# Fitting a minibinder to a KH domain

How can one small protein suit a surface that combines oily isoleucines, a glycine-rich loop, exposed strand backbone and a cluster of glutamates? Nonpolar groups need cover, backbone needs hydrogen-bond partners, and charges need compatible neighbours. That is the problem posed by the KH domain of polyribonucleotide nucleotidyltransferase from Christiangramia forsetii. Every structure and binding outcome here is computed rather than measured.

Target sequence: PKMITRRIPNEFIGALIGPGGKVIQELQKETGTTIVINEDPVTEEGIIEILGTEQEGIDKVIAKI

Starting minibinder, 84 residues: SRRMRLVAELYMLIHNAYNGTGVDATEHFNILDEAAAAETDEEVVATGERLVDALKEDLREGKLARSVYERVKRELEEFRRAVQ

The two are predicted to dock like this:
């Protein structure tokens, strides 16, 4: 398994999750990844942890965000 | 804004708590979508209370960690106090 971390503006978290949580659920399904979202309490940025077994899936998530 | 920060944090907490667990969180996210569209602090508080109620049911059924339930309650209370 591989893990990549990226930062996004805090205000984009809702858009990544999407209505009813469906955007992030479909993204995880399509790419074979698991996405965990945390917040950096100092900078108030979203920290996106992308876990997957295939680099291609992880790369697709990164391109989307 | 204070509303946007609360809503973003709640989205994070709910996503992380339910992602991959097999528990259906559609209701929880629909409630958060309403909070994101809210035009007043009172609407956010009322919507947050509905979220807490839904989380309480999941806690009772063993579907949710108590720490997540307590964290959401704390964040909502801090917001309520700040906007009074």
């Amino acid at each position: 398994p591989k893990m990549i971390t990226r930062r996004i503006p805090n205000e984009f978290i809702g858009a990544l999750i999407g209505p009813g949580g469906k955007v992030i659920q479909e993204l995880q399904k399509e790419t074979g990844t698991t996405i965990v979202i945390n917040e950096d309490p100092v900078t108030e940025e979203g920290i996106i942890e992308i876990l997957g077994t295939e680099q291609e899936g992880i790369d697709k998530v990164i391109a989307k965000i | 804004s204070r509303r946007m920060r609360l809503v973003a944090e709640l989205y994070m907490l709910i996503h992380n708590a339910y992602n991959g667990t097999g528990v259906d969180a559609t209701e929880h996210f629909n409630i958060l979508d309403e909070a994101a569209a809210a035009e007043t602090d009172e609407e956010v508080v009322a919507t947050g209370e509905r979220l807490v109620d839904a989380l309480k049911e999941d806690l009772r059924e063993g579907k949710l960690a108590r720490s997540v339930y307590e964290r959401v309650k704390r964040e909502l209370e801090e917001f309520r106090r700040a906007v009074q």

Each step makes substitutions in the template, meaning the best design so far, and is judged against it. Target residues are always labelled as such; all others belong to the binder.

## Helix 1 and its neighbours

Step 1. His15 rests against target Ile24 and Ile37 and hydrogen-bonds to the backbone of target Ile35. Is H15F a favourable change?

Result: Neutral in the prediction, so the template stays. Phe15 lies against all three isoleucines without the hydrogen bond, and Thr26 gains a bond to target Lys22. These gains may offset the loss.

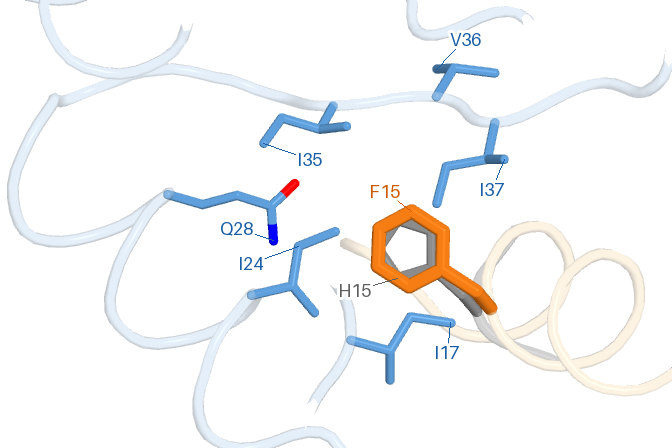
H15F near target Ile24, Ile35 and Ile37, with the old side chain gray, the new one orange and target residues blue. These views use one predicted model apiece and draw its polar contacts as dashes; the text goes by what most predictions agree on, which may be fewer bonds.

Step 2. Glu9 sits near the like charge of target Glu39, and Asn30 in helix 2 grazes target Gly20. Is the E9Y, N30D variant a stronger binder or a weaker one?

Result: A weaker one, as modelled, and it is dropped. Tyr9 only brushes target Glu39, and Asp30 has no lasting contact. Any relief of repulsion seems outweighed, though either substitution could be responsible.

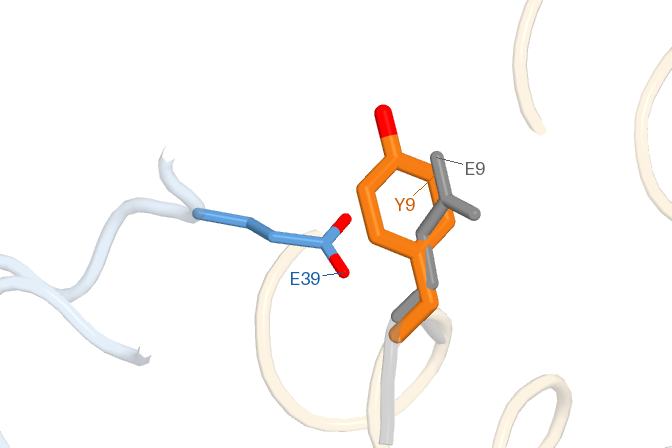
E9Y beside target Glu39.

Step 3. Tyr11 covers target Gly14 and Ile17, while His15 spans target Ile24, Ile35 and Ile37. What is the binding consequence of Y11L with H15L?

Result: Greatly reduced predicted binding, and the template stands. No reliable bound arrangement emerges. Leucine is hydrophobic but may lack the broad ring surface that one or both positions need.

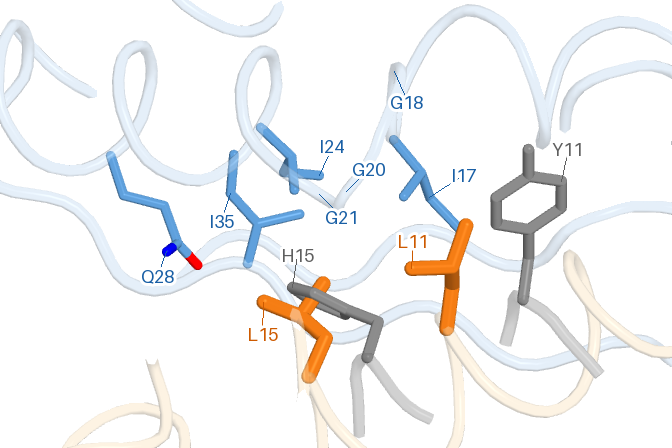
Y11L and H15L near target Ile17, Ile24 and Ile35.

Step 4. Met12 lies along target Ile37, Asn38 and Glu39, and Asn16 hydrogen-bonds to the backbone of target Ile37. Do M12H and N16Y cost us anything?

Result: Yes, much predicted binding is lost, and both are discarded. The binder cannot be placed with confidence. Rings may fit poorly where a flexible chain and a small amide met the strand.

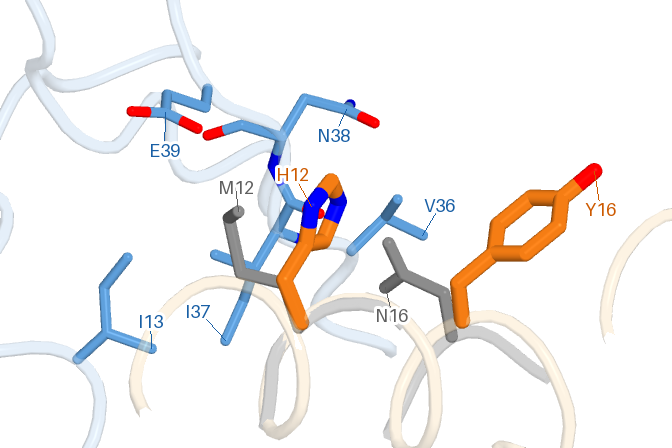
M12H and N16Y laid onto the earlier design's pose, near target Ile37, Asn38 and Glu39.

Step 5. M12Y alone replaces the methionine lying along that strand. What is the consequence?

Result: Decline, predicted to be large, so Met12 stays. Again the docking is uncertain, and this time position 12 alone accounts for it. A rigid, bulky tyrosine probably cannot follow the surface as methionine does.

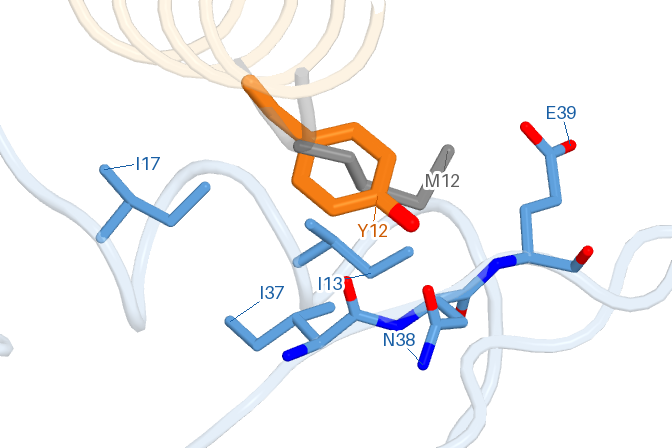
M12Y near target Ile13, Ile37, Asn38 and Glu39.

Step 6. Arg5 forms a salt bridge with target Glu44. Asn19, in the loop after helix 1, hydrogen-bonds to target Gln28 and the backbone of target Ile35. Would R5W with N19H be worth keeping?

Result: No, computed binding declines steeply, and no dependable complex forms. Tryptophan cannot supply the charge, and histidine may miss the amide's bonding geometry, but their effects are not separated.

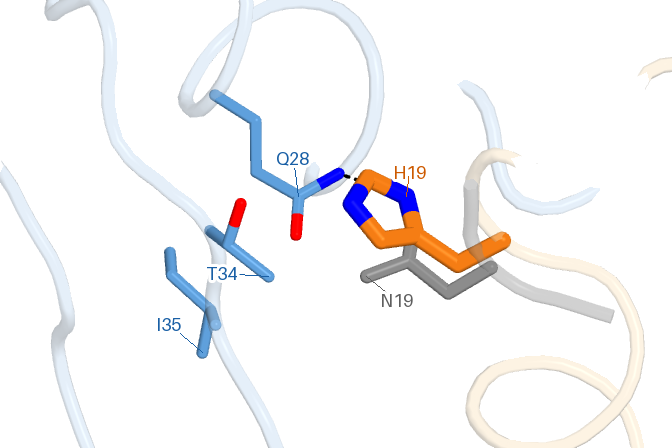
N19H near target Gln28, Thr34 and Ile35.

## The rim and the supporting helices

Step 7. In helix 1, Met4 leans on target Glu11, while Val7 has no persistent contact. Is M4T with V7I favourable?

Result: Yes, predicted to be favourable, and this becomes the template. Neither Thr4 nor Ile7 steadily touches the target here, so the contacts do not explain the gain.

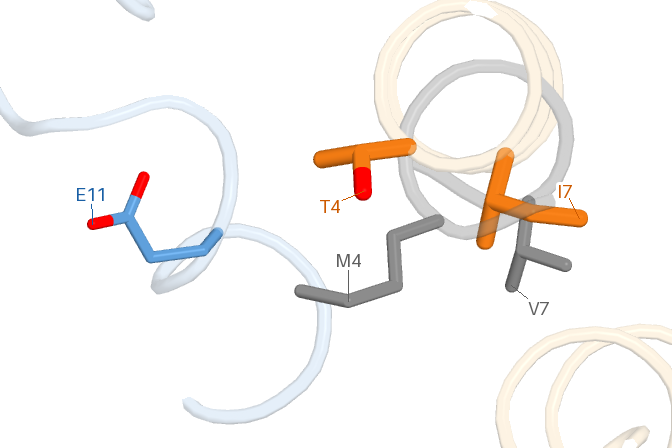
M4T and V7I with target Glu11.

Step 8. Arg66 and Arg80 lie in helix 4, without stable target contacts. Do R66E and R80K make a stronger binder or a weaker one?

Result: Neither; it is expected to bind equivalently, and the template is unchanged. Both new residues also stay off the target, which probably explains why even a charge reversal is tolerated.

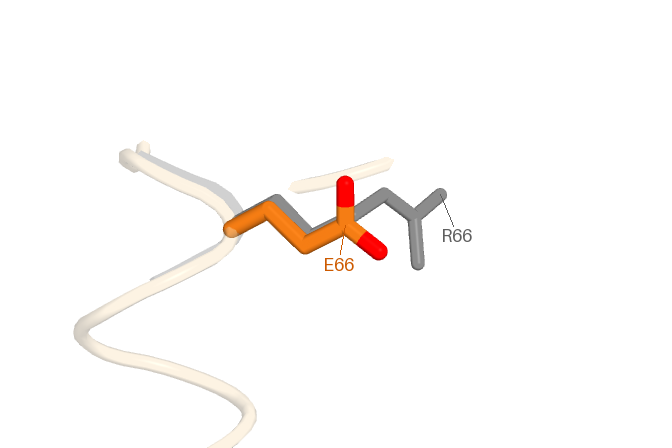
R66E, with no target residue close enough to draw.

Step 9. Neither Leu10 in helix 1 nor Arg74 in helix 4 engages the target. How would you summarise the effect of L10G with R74S?

Result: Enhanced binding in the model, and both are carried forward. Neither new residue makes a steady contact, and Asn19 loses its bond to the backbone of target Ile35. The contacts offer no explanation, and since glycine usually destabilises helices, this makes a poor general rule.

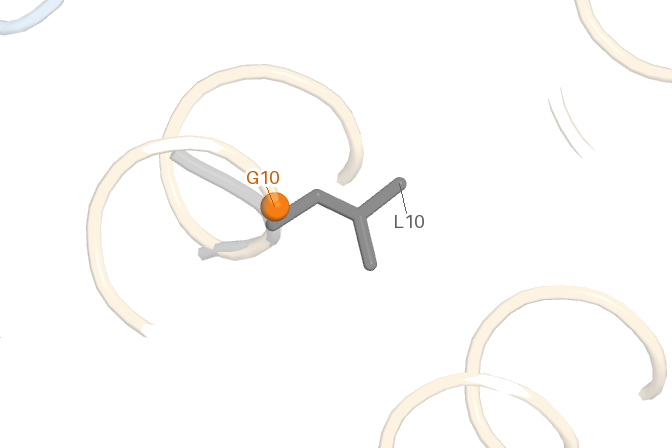
L10G, with no target residue within drawing range.

## The strand face, the acidic patch and the scaffold

Step 10. Met12 follows the target strand, and Asp33 in helix 2 hydrogen-bonds to the backbone of target Gly20. Is there a cost to M12L with D33Y?

Result: Yes, a large loss of predicted binding, and the pair is rejected. No trustworthy placement is found. Branched leucine may fit the strand poorly, or tyrosine may crowd the loop that aspartate bonded to.

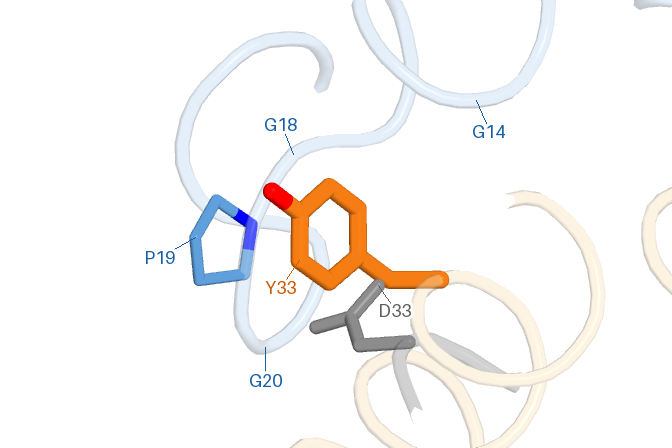
D33Y beside target Gly18, Pro19 and Gly20.

Step 11. Glu9 still faces the negative charge of target Glu39. What verdict describes the consequence of E9R?

Result: Improvement, as predicted, and Arg9 joins the template. It rests against target Glu39 and forms salt bridges with target Glu39 and Glu44. Turning repulsion into attraction is the likely reason, something the uncharged tyrosine of step 2 could not do.

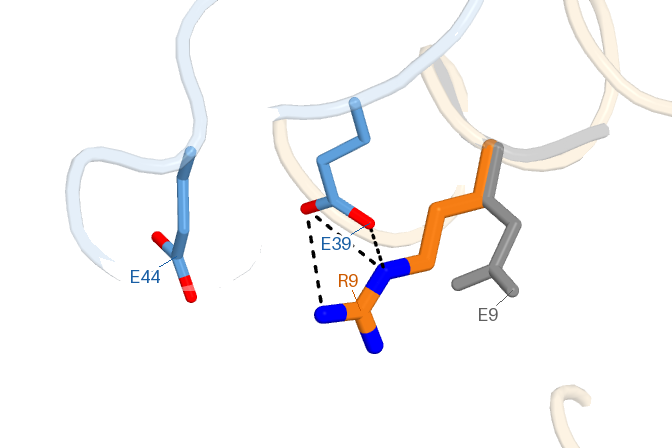
E9R with target Glu39 and Glu44.

Step 12. Gly48 and Lys56 in helix 3 and Arg71 in helix 4 have no regular target partners. Are G48L, K56E and R71T worth adopting?

Result: Yes, modelled binding improves, and all three enter the template. None engages the target itself. Elsewhere, Arg5 adds a salt bridge to target Glu39 and Met12 reaches target Ile13, while Arg9 loses its bridge to target Glu44. A change in scaffold packing may reseat helix 1, but no single substitution can be credited.

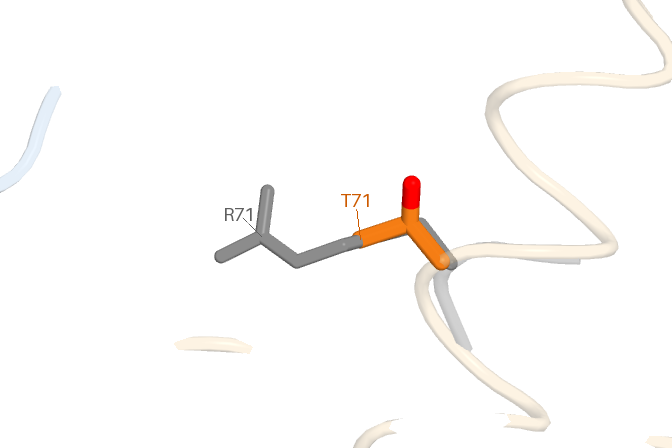
R71T, with no target residue near enough to show.

Step 13. Arg5 now pairs with target Glu39 and Glu44, and Tyr11 covers target Gly14 and Ile17. Is R5Q with Y11F a favourable change?

Result: No, strongly unfavourable in the prediction, and it is set aside. Phe11 keeps the ring's contacts, while Gln5 touches and hydrogen-bonds to target Glu44 without forming salt bridges. Lost charge is a plausible cause, although the missing tyrosine hydroxyl may also matter.

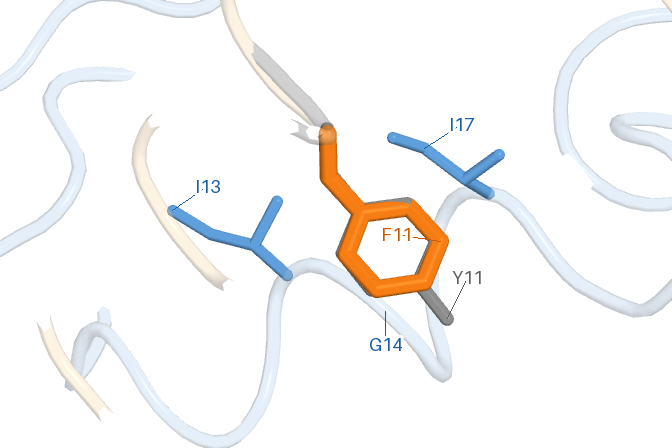
Y11F against target Ile13, Gly14 and Ile17.

Step 14. Arg9 lies against target Glu39 in a salt bridge, and Asn30 skims target Gly20. Is the R9K, N30Y variant stronger or weaker than the template?

Result: Weaker, by prediction, so neither is kept. Lys9 retains the salt bridge but not the packing, and Tyr30 settles against target Gly20. Arginine's flat guanidinium group may fit better, or tyrosine may be too bulky beside the loop.

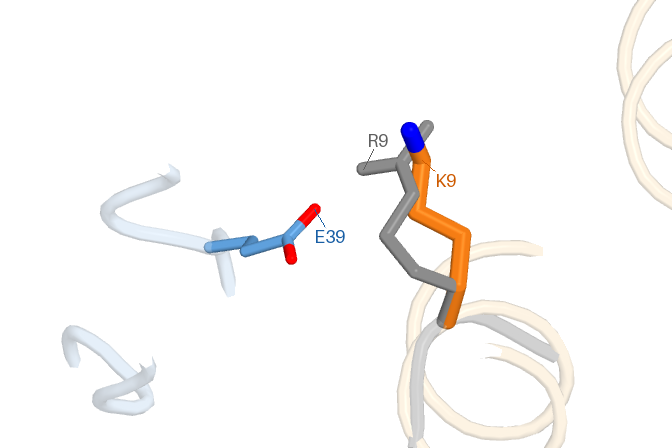
R9K beside target Glu39.

## Helix 2 and the target's glycine-rich loop

Step 15. Phe29 covers target Ile17, Gly20 and Gly21, and Asp33 bonds to the backbone of target Gly20. What do F29D and D33P do to binding?

Result: Sharply reduced binding is predicted, and the template holds. Asp29 touches only target Gly20, Pro33 has no lasting contact, and the template's bond from Thr26 to target Lys22 disappears. Aspartate is probably poor cover for this surface, and proline may also distort helix 2.

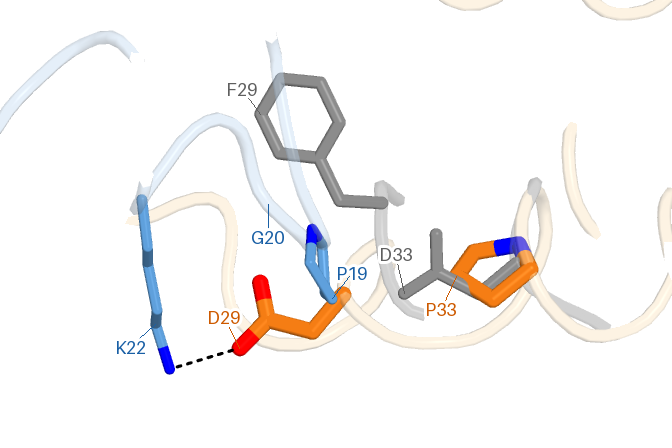
F29D and D33P near target Pro19, Gly20 and Lys22, with the old binder laid onto the new pose.

Step 16. Thr26 hydrogen-bonds to target Lys22. Does T26P cost anything?

Result: Yes, computed binding falls, so Thr26 stays. Pro26 sits against target Gly20, whose backbone now bonds to Asn30 instead of Asp33. Tyr11 reaches target Ile13, and Asn19 regains its bond to target Ile35. These additions apparently fail to make up for the lost Thr26 and Asp33 bonds.

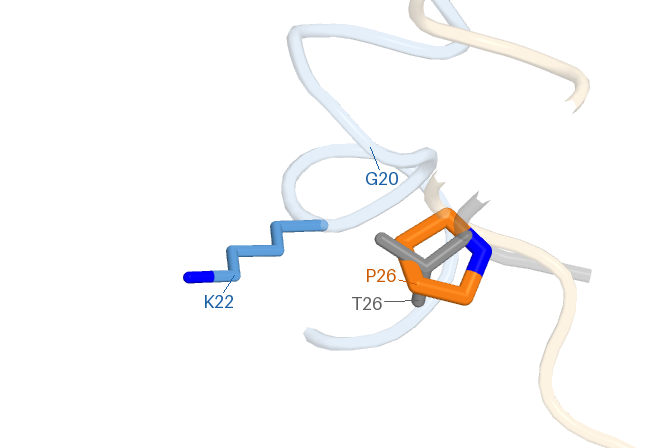
T26P near target Gly20 and Lys22.

Step 17. Asn16 bonds to the backbone of target Ile37, and Thr26 to target Lys22. What follows from N16F with T26M?

Result: Decline, a large one in the model, and neither is adopted. Phe16 makes no steady contact, Met26 meets target Gly20, and Asn30 again takes over the backbone bond from Asp33. Losing hydrogen bonds at both strand and loop probably costs more than the added nonpolar bulk returns.

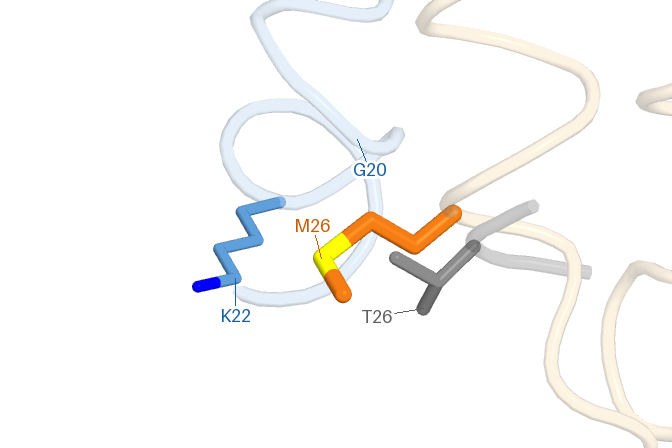
T26M near target Gly20 and Lys22.

## The hydrophobic centre and its edge

Step 18. Tyr11, Met12 and Phe29 together cover target Ile13, Ile17 and Ile37 and nearby glycines. Would Y11T, M12V and F29M be worth keeping?

Result: No, predicted binding declines severely, leaving no convincing bound structure. Short, branched threonine and valine may not reach the target, and methionine lacks a flat ring. The share of each is unknown.

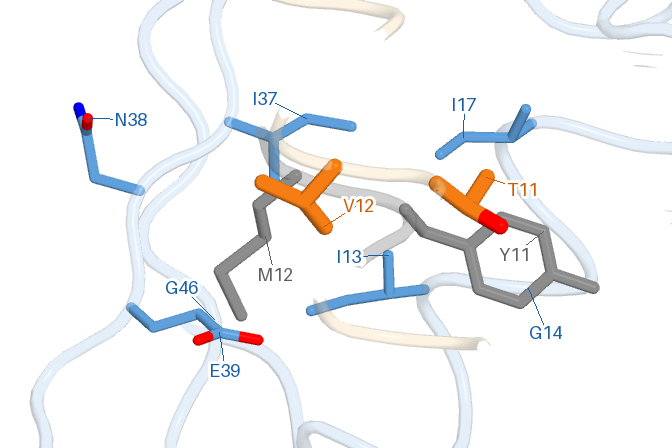
Y11T and M12V near target Ile13, Gly14, Ile17 and Ile37.

Step 19. In the current template, Thr4 touches target Glu11, while Arg66 remains off the interface. Is T4Q with R66E favourable?

Result: Neutral, predicted neither to help nor to harm, and the template stays. Gln4 keeps that contact and adds hydrogen bonds to target Asn10 and Glu11; Glu66 has no target partner. Bonds at the rim may gain little because they replace bonds to water.

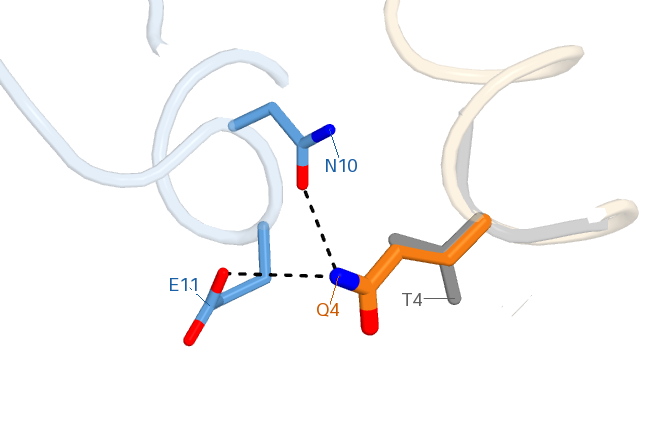
T4Q with target Asn10 and Glu11.

## The whole interface

The best design is the template from step 12, carrying M4T, V7I, E9R, L10G, G48L, K56E, R71T and R74S. It is predicted to bind far better than the starting design, and its interface is modelled with confidence.

Final sequence: SRRTRLIARGYMLIHNAYNGTGVDATEHFNILDEAAAAETDEEVVATLERLVDALEEDLREGKLARSVYETVKSELEEFRRAVQ

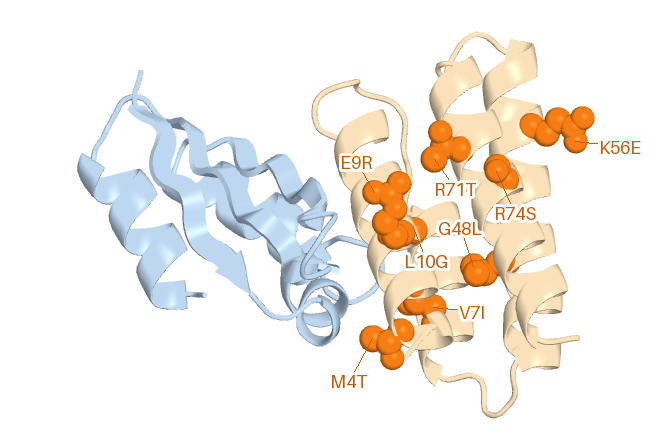
The whole final complex, with the target pale blue, the binder pale orange and side chains that differ from the start as orange spheres.

What does this target want from a binder? The predictions favour a nonpolar centre, with aromatic rings at positions 11 and 29 over target Ile17 and the nearby glycines, and a flexible methionine at 12 along the strand. Position 15 accepts histidine or phenylalanine. Beside this centre they favour arginines at 5 and 9, facing target Glu39 and Glu44, with the cleanest evidence at position 9.

They also favour keeping small polar side chains around the centre: Asn16 for the backbone of target Ile37, Asn19 for target Gln28, Thr26 for target Lys22 and Asp33 for the backbone of target Gly20. Position 4 is more tolerant, and substitutions away from the interface can help in ways the contacts do not reveal.

The predictions argue against tyrosine at 12, proline at 26 and a negative charge at 9. With less certainty, because the substitutions came in groups, they also argue against shrinking the central side chains, removing the charge at 5, or replacing the small hydrogen-bonding residues with bulky rings.